The target was a DUF480 domain-containing protein from Enterobacteriaceae.

Target sequence, possibly a single domain: MNQRSLTPLEARVLAVLVEKESTVPDSYPLSANALTAGCNQKTARDPVMDVSEAEVLAAVEELKALH

Starting nanobody binder, numbered sequentially along the chain: QVQLQESGGGLVQAGGSLRLSCAASGNIFFISVMGWYRQAPGKERELVASISRGGRTNYADSVKGRFTISRDNAKNTVYLQMNSLKPEDTAVYYCAAAGYNPSMPFPLKESEYDYWGQGTQVTVSS

The two are predicted to dock like this:
């Protein structure tokens, strides 16, 4: 098992995936655009982020490599 | 890393029913799609049905109305209920699973599945 702390973006990506599976199941699996929108959502997010789709996709690849 | 275990195959008469199960275990957090493929002797493996973690489903035309894919999140298990079985449904049935990839839309292509079970034989006698 690869062990390191998640970056803030990696943690946000996981949280969005868990949230959206429950709240909008018909949109799951999320597209890159939808995942990025979820990460940048201004409500129910602390801190509010403004990350690019490319950054989100890189975070997804890092998370998958950890598992 | 992810293991898939099929069960429920067997011999059944035409018109009968079977229910296949596929239990997923291991590092399943990123598994976003599971499905069933089948391969009859002398034929290429083909999609039967697939289901996303959120419950979206896709079926091959040849099984629509007869087969139902479903999932039990608590057991990490996917089921294929097969009704009105025909001799042409005879095949080895494989469970498949894919990790989340935001660049690959549902439904997935066969090449996009990362994990495969050993297969379970379904034989439909006339």
């Amino acid at each position: 098992m690869n062990q390191r702390s998640l970056t803030p973006l990696e943690a946000r990506v996981l949280a969005v995936l868990v949230e959206k599976e429950s709240t909008v199941p018909d949109s799951y699996p999320l597209s890159a655009n939808a995942l990025t929108a979820g990460c940048n959502q201004k409500t129910a997010r602390d801190p509010v982020m403004d990350v690019s789709e490319a950054e989100v996709l890189a975070a997804v690849e890092e998370l998958k490599a950890l598992h | 890393q992810v293991q898939l275990q099929e069960s429920g195959g067997g011999l059944v008469q035409a018109g009968g029913s079977l229910r296949l199960s596929c239990a997923a275990s291991g590092n399943i957090f990123f598994i976003s799609v599971m499905g069933w493929y089948r391969q009859a002797p002398g034929k290429e493996r083909e999609l039967v049905a697939s289901i996303s973690r959120g419950g979206r489903t896709n079926y091959a035309d040849s099984v629509k109305g007869r087969f139902t894919i479903s999932r039990d999140n608590a057991k990490n298990t996917v089921y294929l209920q097969m009704n009105s079985l025909k001799p042409e449904d005879t095949a080895v049935y494989y469970c498949a699973a894919a990790g989340y990839n935001p660049s690959m839309p549902f439904p997935l292509k066969e090449s996009e599945y990362d994990y495969w079970g050993q297969g379970t034989q379904v034989t439909v006698s006339s």

All structures and binding effects described here were computed, and none was measured.

The first variant carried Y100N in CDR3. The binder's Y100 lay against target L17, P29, L30, L35 and V60, hydrogen-bonded to the L30 backbone, and used its own backbone to bond with target K64. Y100N was predicted to be a setback. The variant could not be placed reliably on the target, perhaps because a small, polar asparagine cannot cover such a hydrophobic patch.

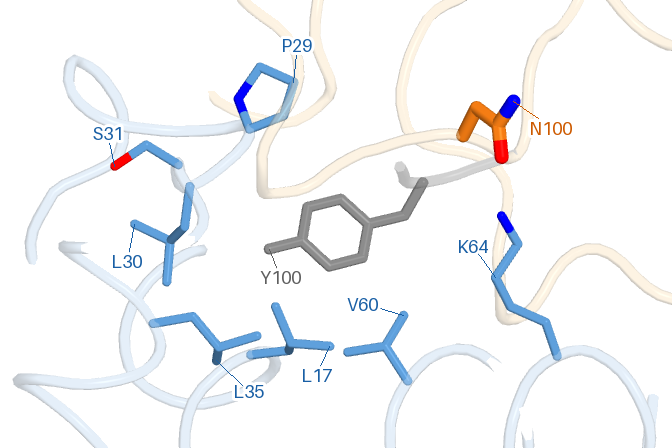
Y100N overlaid on the earlier pose, with the old side chain gray, the new one orange, and target residues including L17, L30 and V60 blue. Here and below, any dashes link polar atoms that lie close in one sampled model; only those that persist from model to model count as bonds in the text.

The next variant paired Y100V with R56N in CDR2, where the arginine had only grazed target D26, Y28 and P29. With these included, the binder was expected to underperform the starting design. No dependable binding mode emerged. Valine is hydrophobic but lacks tyrosine's reach and hydroxyl, a plausible cost, although R56N may have contributed.

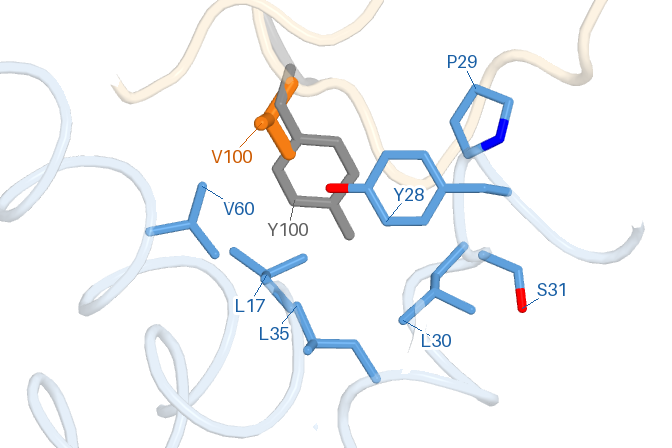
Y100V among target L17, P29, L30, L35 and V60.

F30Y, R53F, Y100I and N101S came together. Besides replacing Y100, they altered the binder's F30, which touched target L14, L63, K64 and H67; R53, which met target Y28 and formed a salt bridge with E21; and N101, which brushed target K64. Under these mutations, predicted affinity went down. The complex was uncertain, but losing either the salt bridge or the Y100 ring could have been responsible.

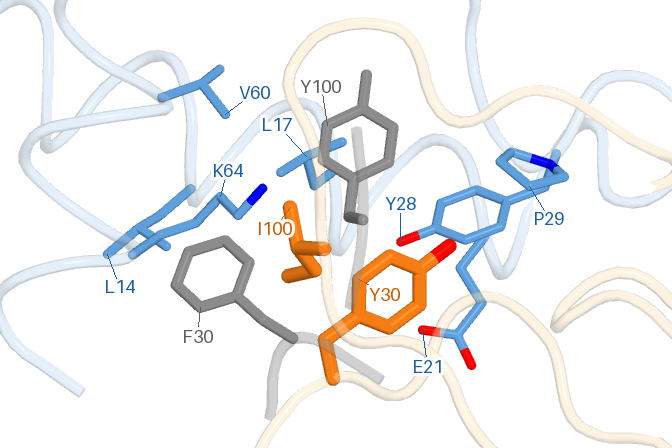
Y100I and F30Y overlaid on the earlier pose, near target L14, L17, V60 and K64.

Next considered were F30Y, R53W, R56F and P102L. The first three revisited binder positions facing target L63, E21 and D26, respectively, while P102 rested against target A32 and L57 and shared a backbone-to-backbone hydrogen bond with A32. Relative to the starting design, computed affinity was lowered. No clear pose was found, and several bulky replacements may have been difficult to accommodate.

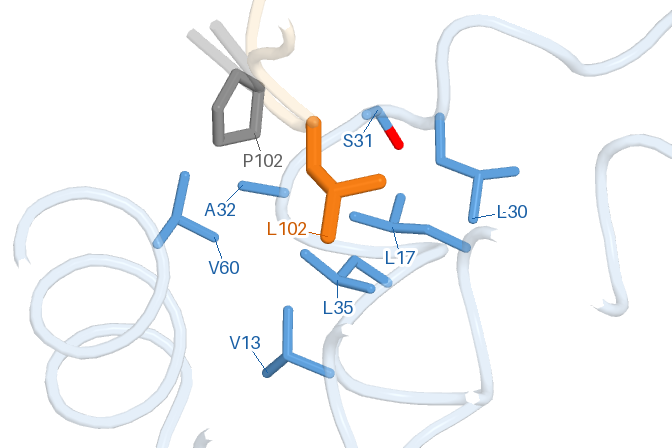
P102L overlaid on the earlier pose, near target L30, A32, L35 and V60.

Another variant combined V33S, S52G, R56M and N101D. The binder's S52 touched target P29 and hydrogen-bonded to the Y28 backbone, whereas V33, R56 and N101 made only glancing contacts. Introduced together, the mutations compromised predicted affinity. The binding mode was unresolved. Glycine removes the serine hydroxyl, but that effect could not be separated from the others.

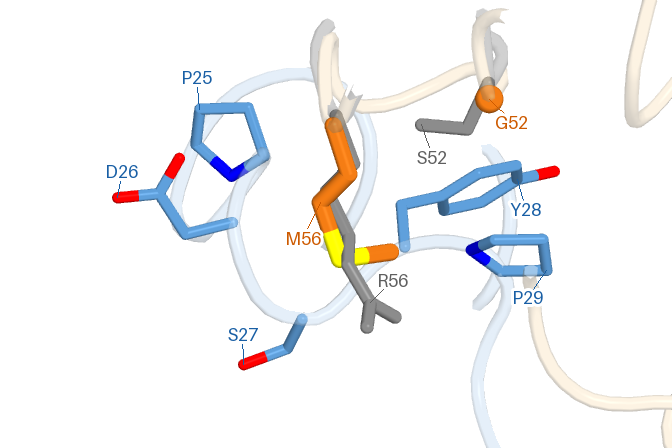
R56M and S52G overlaid on the earlier pose, beside target P25 through P29.

R53N and F106M replaced the arginine paired with target E21 and a CDR3 phenylalanine that skimmed target P29. With these swapped in, the design ended up a weaker predicted binder. Its placement was unreliable, but a short, neutral asparagine cannot form the salt bridge, which may explain part of the loss.

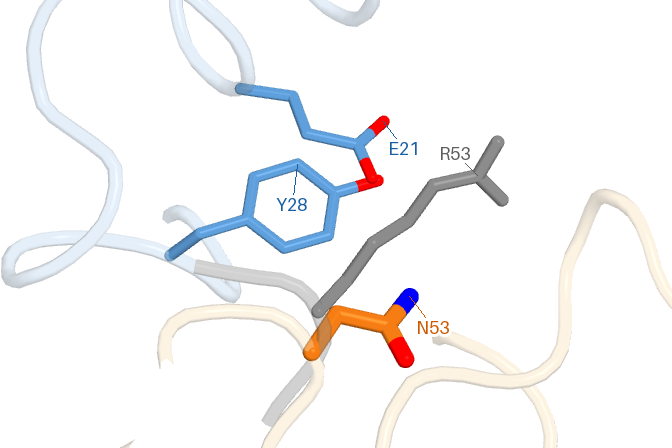
R53N beside target E21 and Y28.

I28T, F30L, G54S and E112D followed. The binder's I28 and E112 had no lasting target contact, G54 lightly met target P25 and Y28, and F30 lay against target L14, L63, K64 and H67. The set was a predicted setback, so the starting design remained the best so far. No trustworthy pose resulted, and the smaller hydrophobic surface at binder position 30 was only one possible cause.

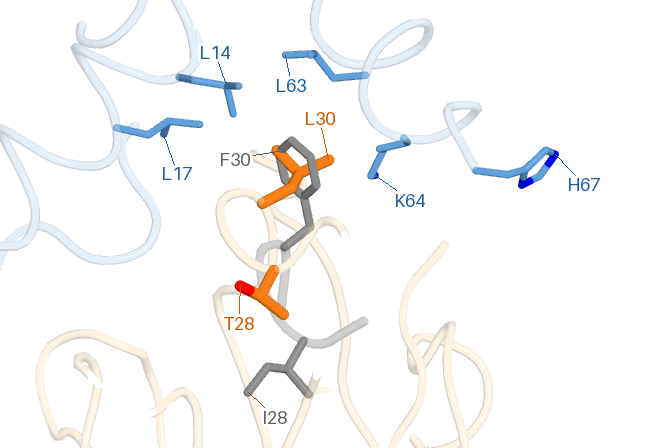
F30L and I28T with target L14, L17, L63, K64 and H67.

N27E, F30W, G54P and F106Y were then combined. Apart from F30, the old binder residues made only faint contacts: N27 with target H67, G54 with target P25 and Y28, and F106 with target P29. With this set included, the binder was expected to outbind the starting design, and all four mutations were carried forward.

The binder's W30 lay against target L17, L63 and K64, P54 fitted against target E21, P25 and Y28, and Y106 settled onto target P29, while E27 still only brushed target H67. Elsewhere, binder V33 gained contact with target P29, R53 traded packing against target Y28 for a hydrogen bond, and R56 bonded to the target D26 backbone. Binder F29 lost its contact with target V18, and S52 its bond to target Y28. The larger indole probably suited the leucine-rich surface, and proline may have stiffened CDR2, but this variant alone could not apportion the credit.

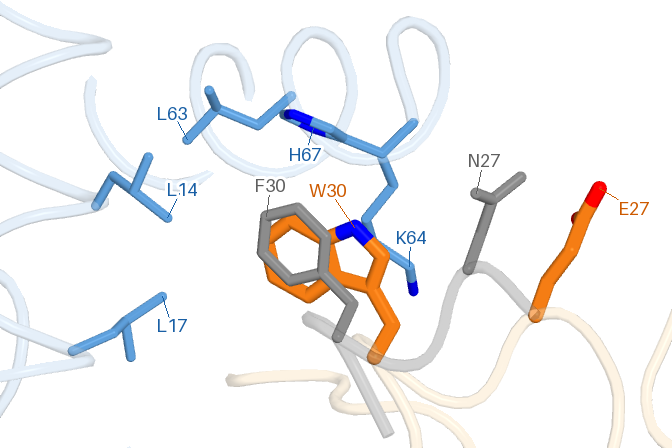
F30W and N27E with target L14, L17, L63, K64 and H67.

P54G alone restored the glycine where the binder's proline had met target E21, P25 and Y28. Under P54G, predicted affinity went down from the best design so far. Glycine only skimmed target P25 and Y28. Binder S52 regained its bond to target Y28, but R56 lost its bond to target D26, and V33 its contact with target P29. Proline therefore appeared to contribute in its own right, probably through both ring packing and backbone restraint.

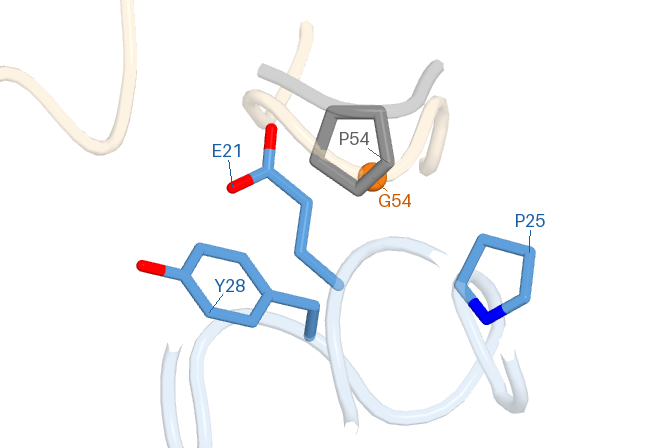
P54G beside target E21, P25 and Y28.

Next considered was P102G, at the binder proline that touched target A32, L57 and V60 and bonded to the A32 backbone. Relative to the best design so far, computed affinity was sharply lowered. The variant had no well-defined pose. Glycine can still make backbone hydrogen bonds, so the likely losses were the ring's nonpolar surface and the rigidity that held CDR3 in position.

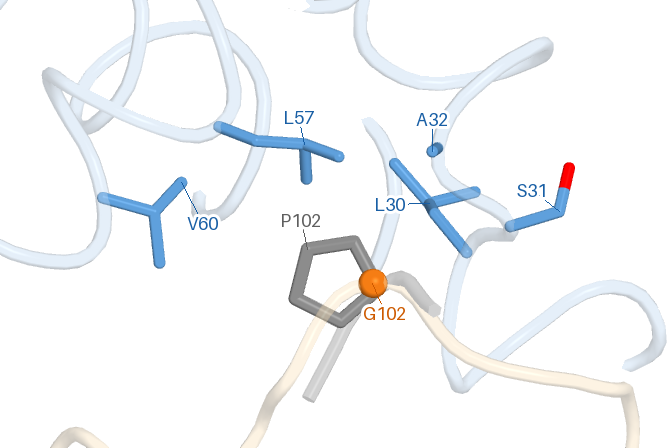
P102G near target A32, L57 and V60.

W30Y and Y100N changed two binder aromatics, the first lying against target L17, L63 and K64, the second covering the patch around target L30. Introduced together, they severely compromised predicted affinity. No reliable complex was obtained. Y100N had already been unfavorable alone, which made it a likely contributor and left the effect of W30Y unknown.

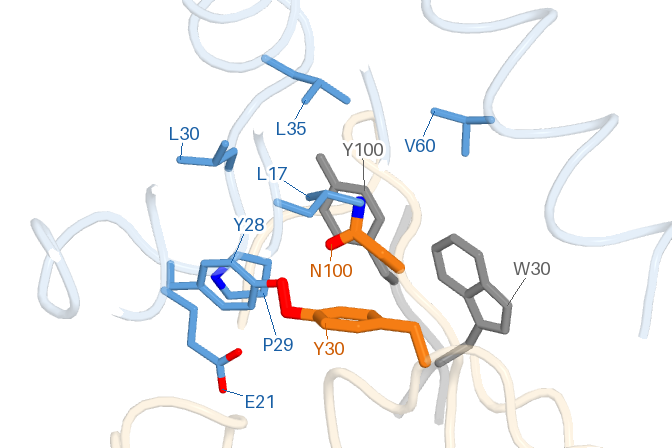
Y100N and W30Y with target L17, P29, L30, L35 and V60.

P54V put a branched hydrophobic residue in place of the proline facing target E21, P25 and Y28. With it swapped in, the design ended up a far weaker predicted binder. The new contacts could not be established. Since neither glycine nor valine substituted well, CDR2 probably depended on proline's particular geometry more than on hydrophobicity alone.

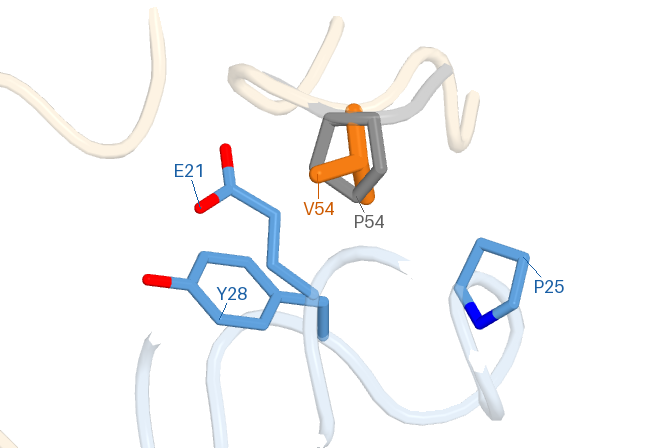
P54V beside target E21, P25 and Y28.

Y100M exchanged the tyrosine lying among target L17, P29, L30, L35 and V60 for a flexible, nonpolar side chain. It was predicted to be a major setback. The binder found no convincing placement. Methionine should tolerate leucine neighbors, so the missing flat ring, the missing hydroxyl, or both seemed to matter.

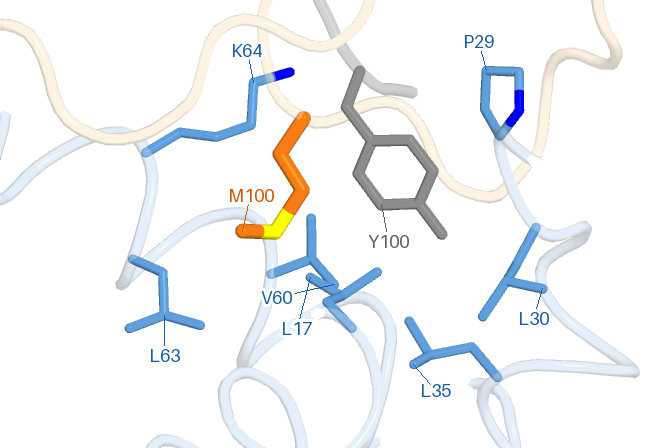
Y100M among target L17, P29, L30, L35 and V60.

V33I, P54M, Y100F and S103T were made together. The binder's V33 touched target P29 and S103 grazed target L57, while P54 and Y100 occupied their sites by target P25 and L30. With these included, the binder was expected to fall far short of the best design so far. Its pose was uncertain. Phenylalanine lacks only tyrosine's hydroxyl, but the simultaneous loss of P54 prevented any conclusion about that group.

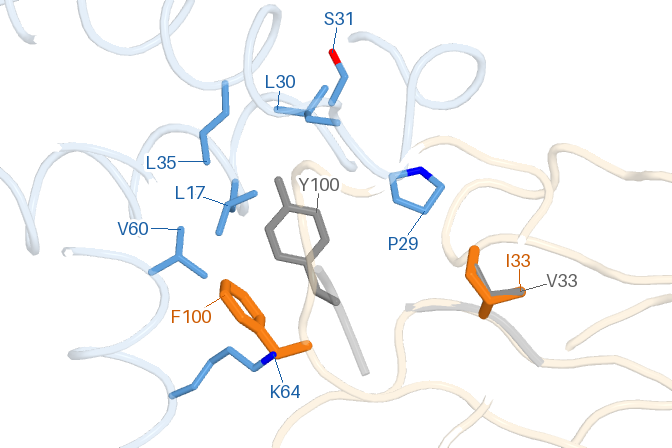
Y100F and V33I overlaid on the earlier pose, near target L17, P29, L30 and V60.

S52T added a methyl group to the CDR2 serine resting against target Y28. Under S52T, predicted affinity went up, and the mutation was kept. T52 touched the same residue, and the contact changes lay elsewhere. Binder R53 regained packing against target Y28, and R56 hydrogen-bonded to that residue's backbone, although S32 and V33 lost contact with target P29, and P102 with target V60. The branched threonine may have steadied CDR2 in a shape that presented both arginines better.

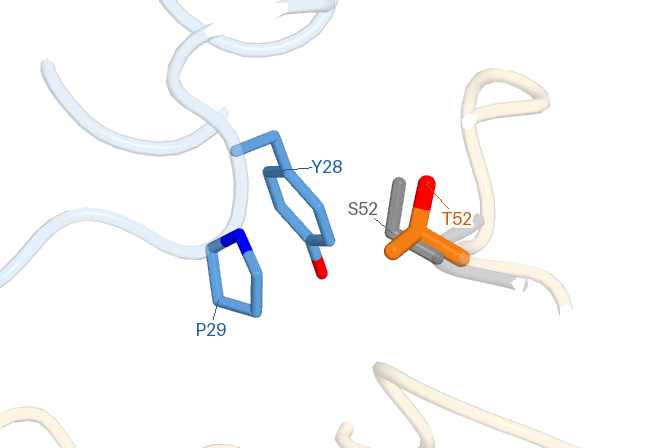
S52T beside target Y28 and P29.

Next considered were E27Y, R53Y, P54D and P102T. The binder's E27 by then hydrogen-bonded to target H67, R53 and P54 both engaged target E21 and Y28, and P102 met target A32 and L57. Relative to the best design so far, computed affinity was greatly lowered. No dependable pose emerged. Both prolines and the salt-bridging arginine were gone, and the new aspartate might have repelled target E21, so several causes were plausible.

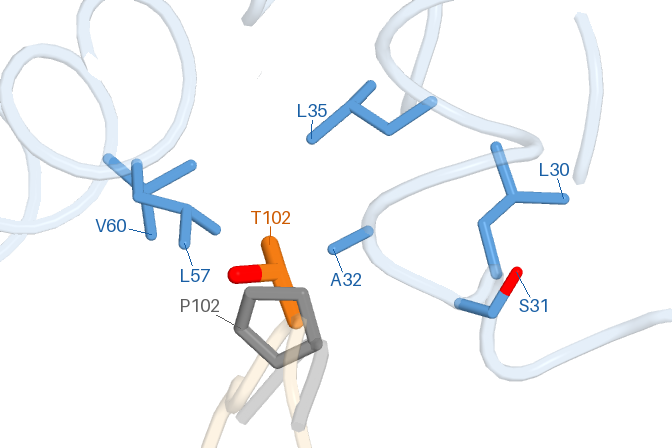
P102T overlaid on the earlier pose, near target A32, L57 and V60.

R56G removed the side chain of the binder arginine that hydrogen-bonded to the backbone of target Y28. Introduced alone, it compromised predicted affinity. G56 made no persistent target contact, and renewed packing of binder S32 against target P29 and of binder P102 against target V60 did not compensate. The arginine's reach probably mattered, though glycine may also have loosened the loop.

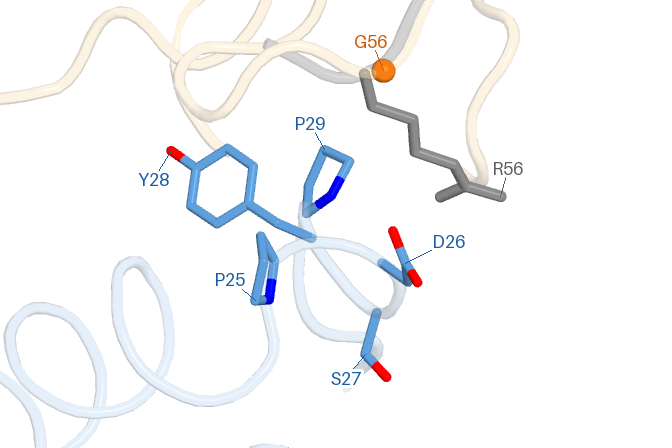
R56G beside target P25 through P29.

G99I and Y113F changed two CDR3 residues that had no regular contact with the target. With these swapped in, the design ended up a stronger predicted binder, and both were retained. I99 lay against target K64, while F113 still made no lasting contact. Binder S32 regained target P29, and Y100 lost target L35. Isoleucine can pack along the nonpolar stem of a lysine, which offered one explanation, but neither mutation was tested alone.

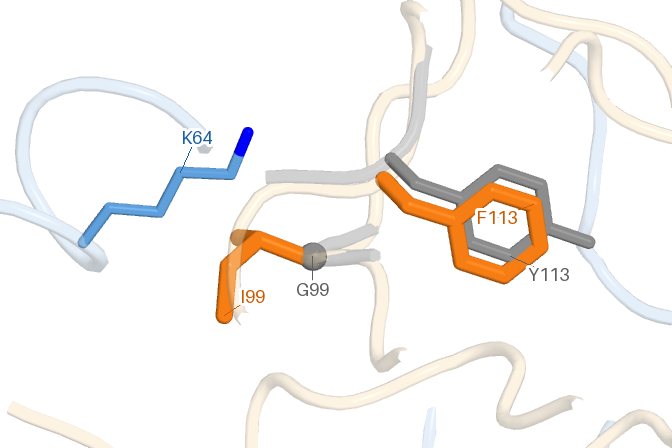
G99I and Y113F with target K64.

Y100N was then made in this background, where the tyrosine touched target L17, P29 and L30 and kept its hydrogen bonds to target L30 and K64. It was predicted to be a large setback and was not retained. The variant could not be positioned with confidence, suggesting that the accumulated mutations had not made the tyrosine dispensable.

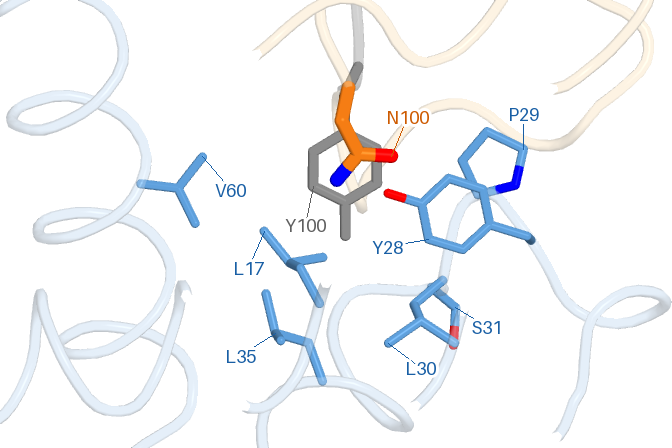
Y100N among target L17, P29, L30, L35 and V60.

The best design overall carried N27E, F30W, S52T, G54P, G99I, F106Y and Y113F. It was predicted to bind far better than the starting design, with moderate confidence in the modelled interface.

Final sequence: QVQLQESGGGLVQAGGSLRLSCAASGEIFWISVMGWYRQAPGKERELVASITRPGRTNYADSVKGRFTISRDNAKNTVYLQMNSLKPEDTAVYYCAAAIYNPSMPYPLKESEFDYWGQGTQVTVSS

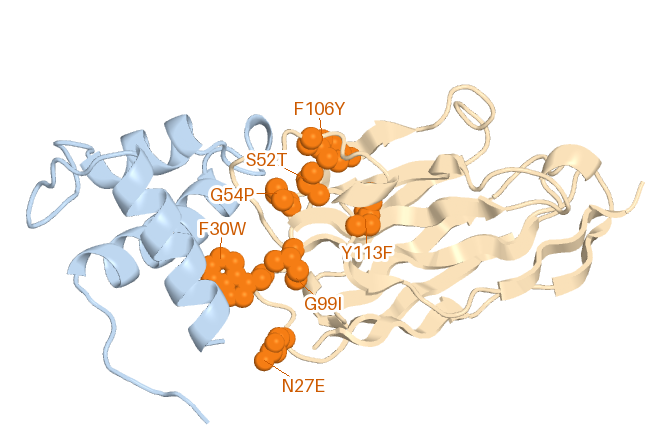
The final complex, with the target pale blue, the binder pale orange, and side chains that differ from the start as orange spheres.

Taken together, the predictions favored a binder that covered the target's hydrophobic surface with aromatic rings and hydrogen-bonded to its exposed backbone. In CDR3, this meant Y100 against target L17, P29 and L30, and P102 against target A32, L57 and V60. In CDR1, it meant F29 against target L14 and V18, and W30 against target L14, L17, L63 and K64. Binder E27 added a hydrogen bond to target H67, and I99 a nonpolar contact with target K64, although E27, W30, I99, Y106 and F113 were supported only as parts of combinations.

In CDR2, single mutations supported threonine at 52 beside target Y28, a rigid proline at 54 against target E21, P25 and Y28, and a long arginine at 56 reaching the backbone of target D26 and Y28. Binder R53 supplied the positive charge opposite target E21, and every variant lacking it fared worse, though always with other mutations present. The predictions argued against glycine at binder positions 54, 56 and 102, against valine at 54, and against replacing Y100, even with another hydrophobic residue.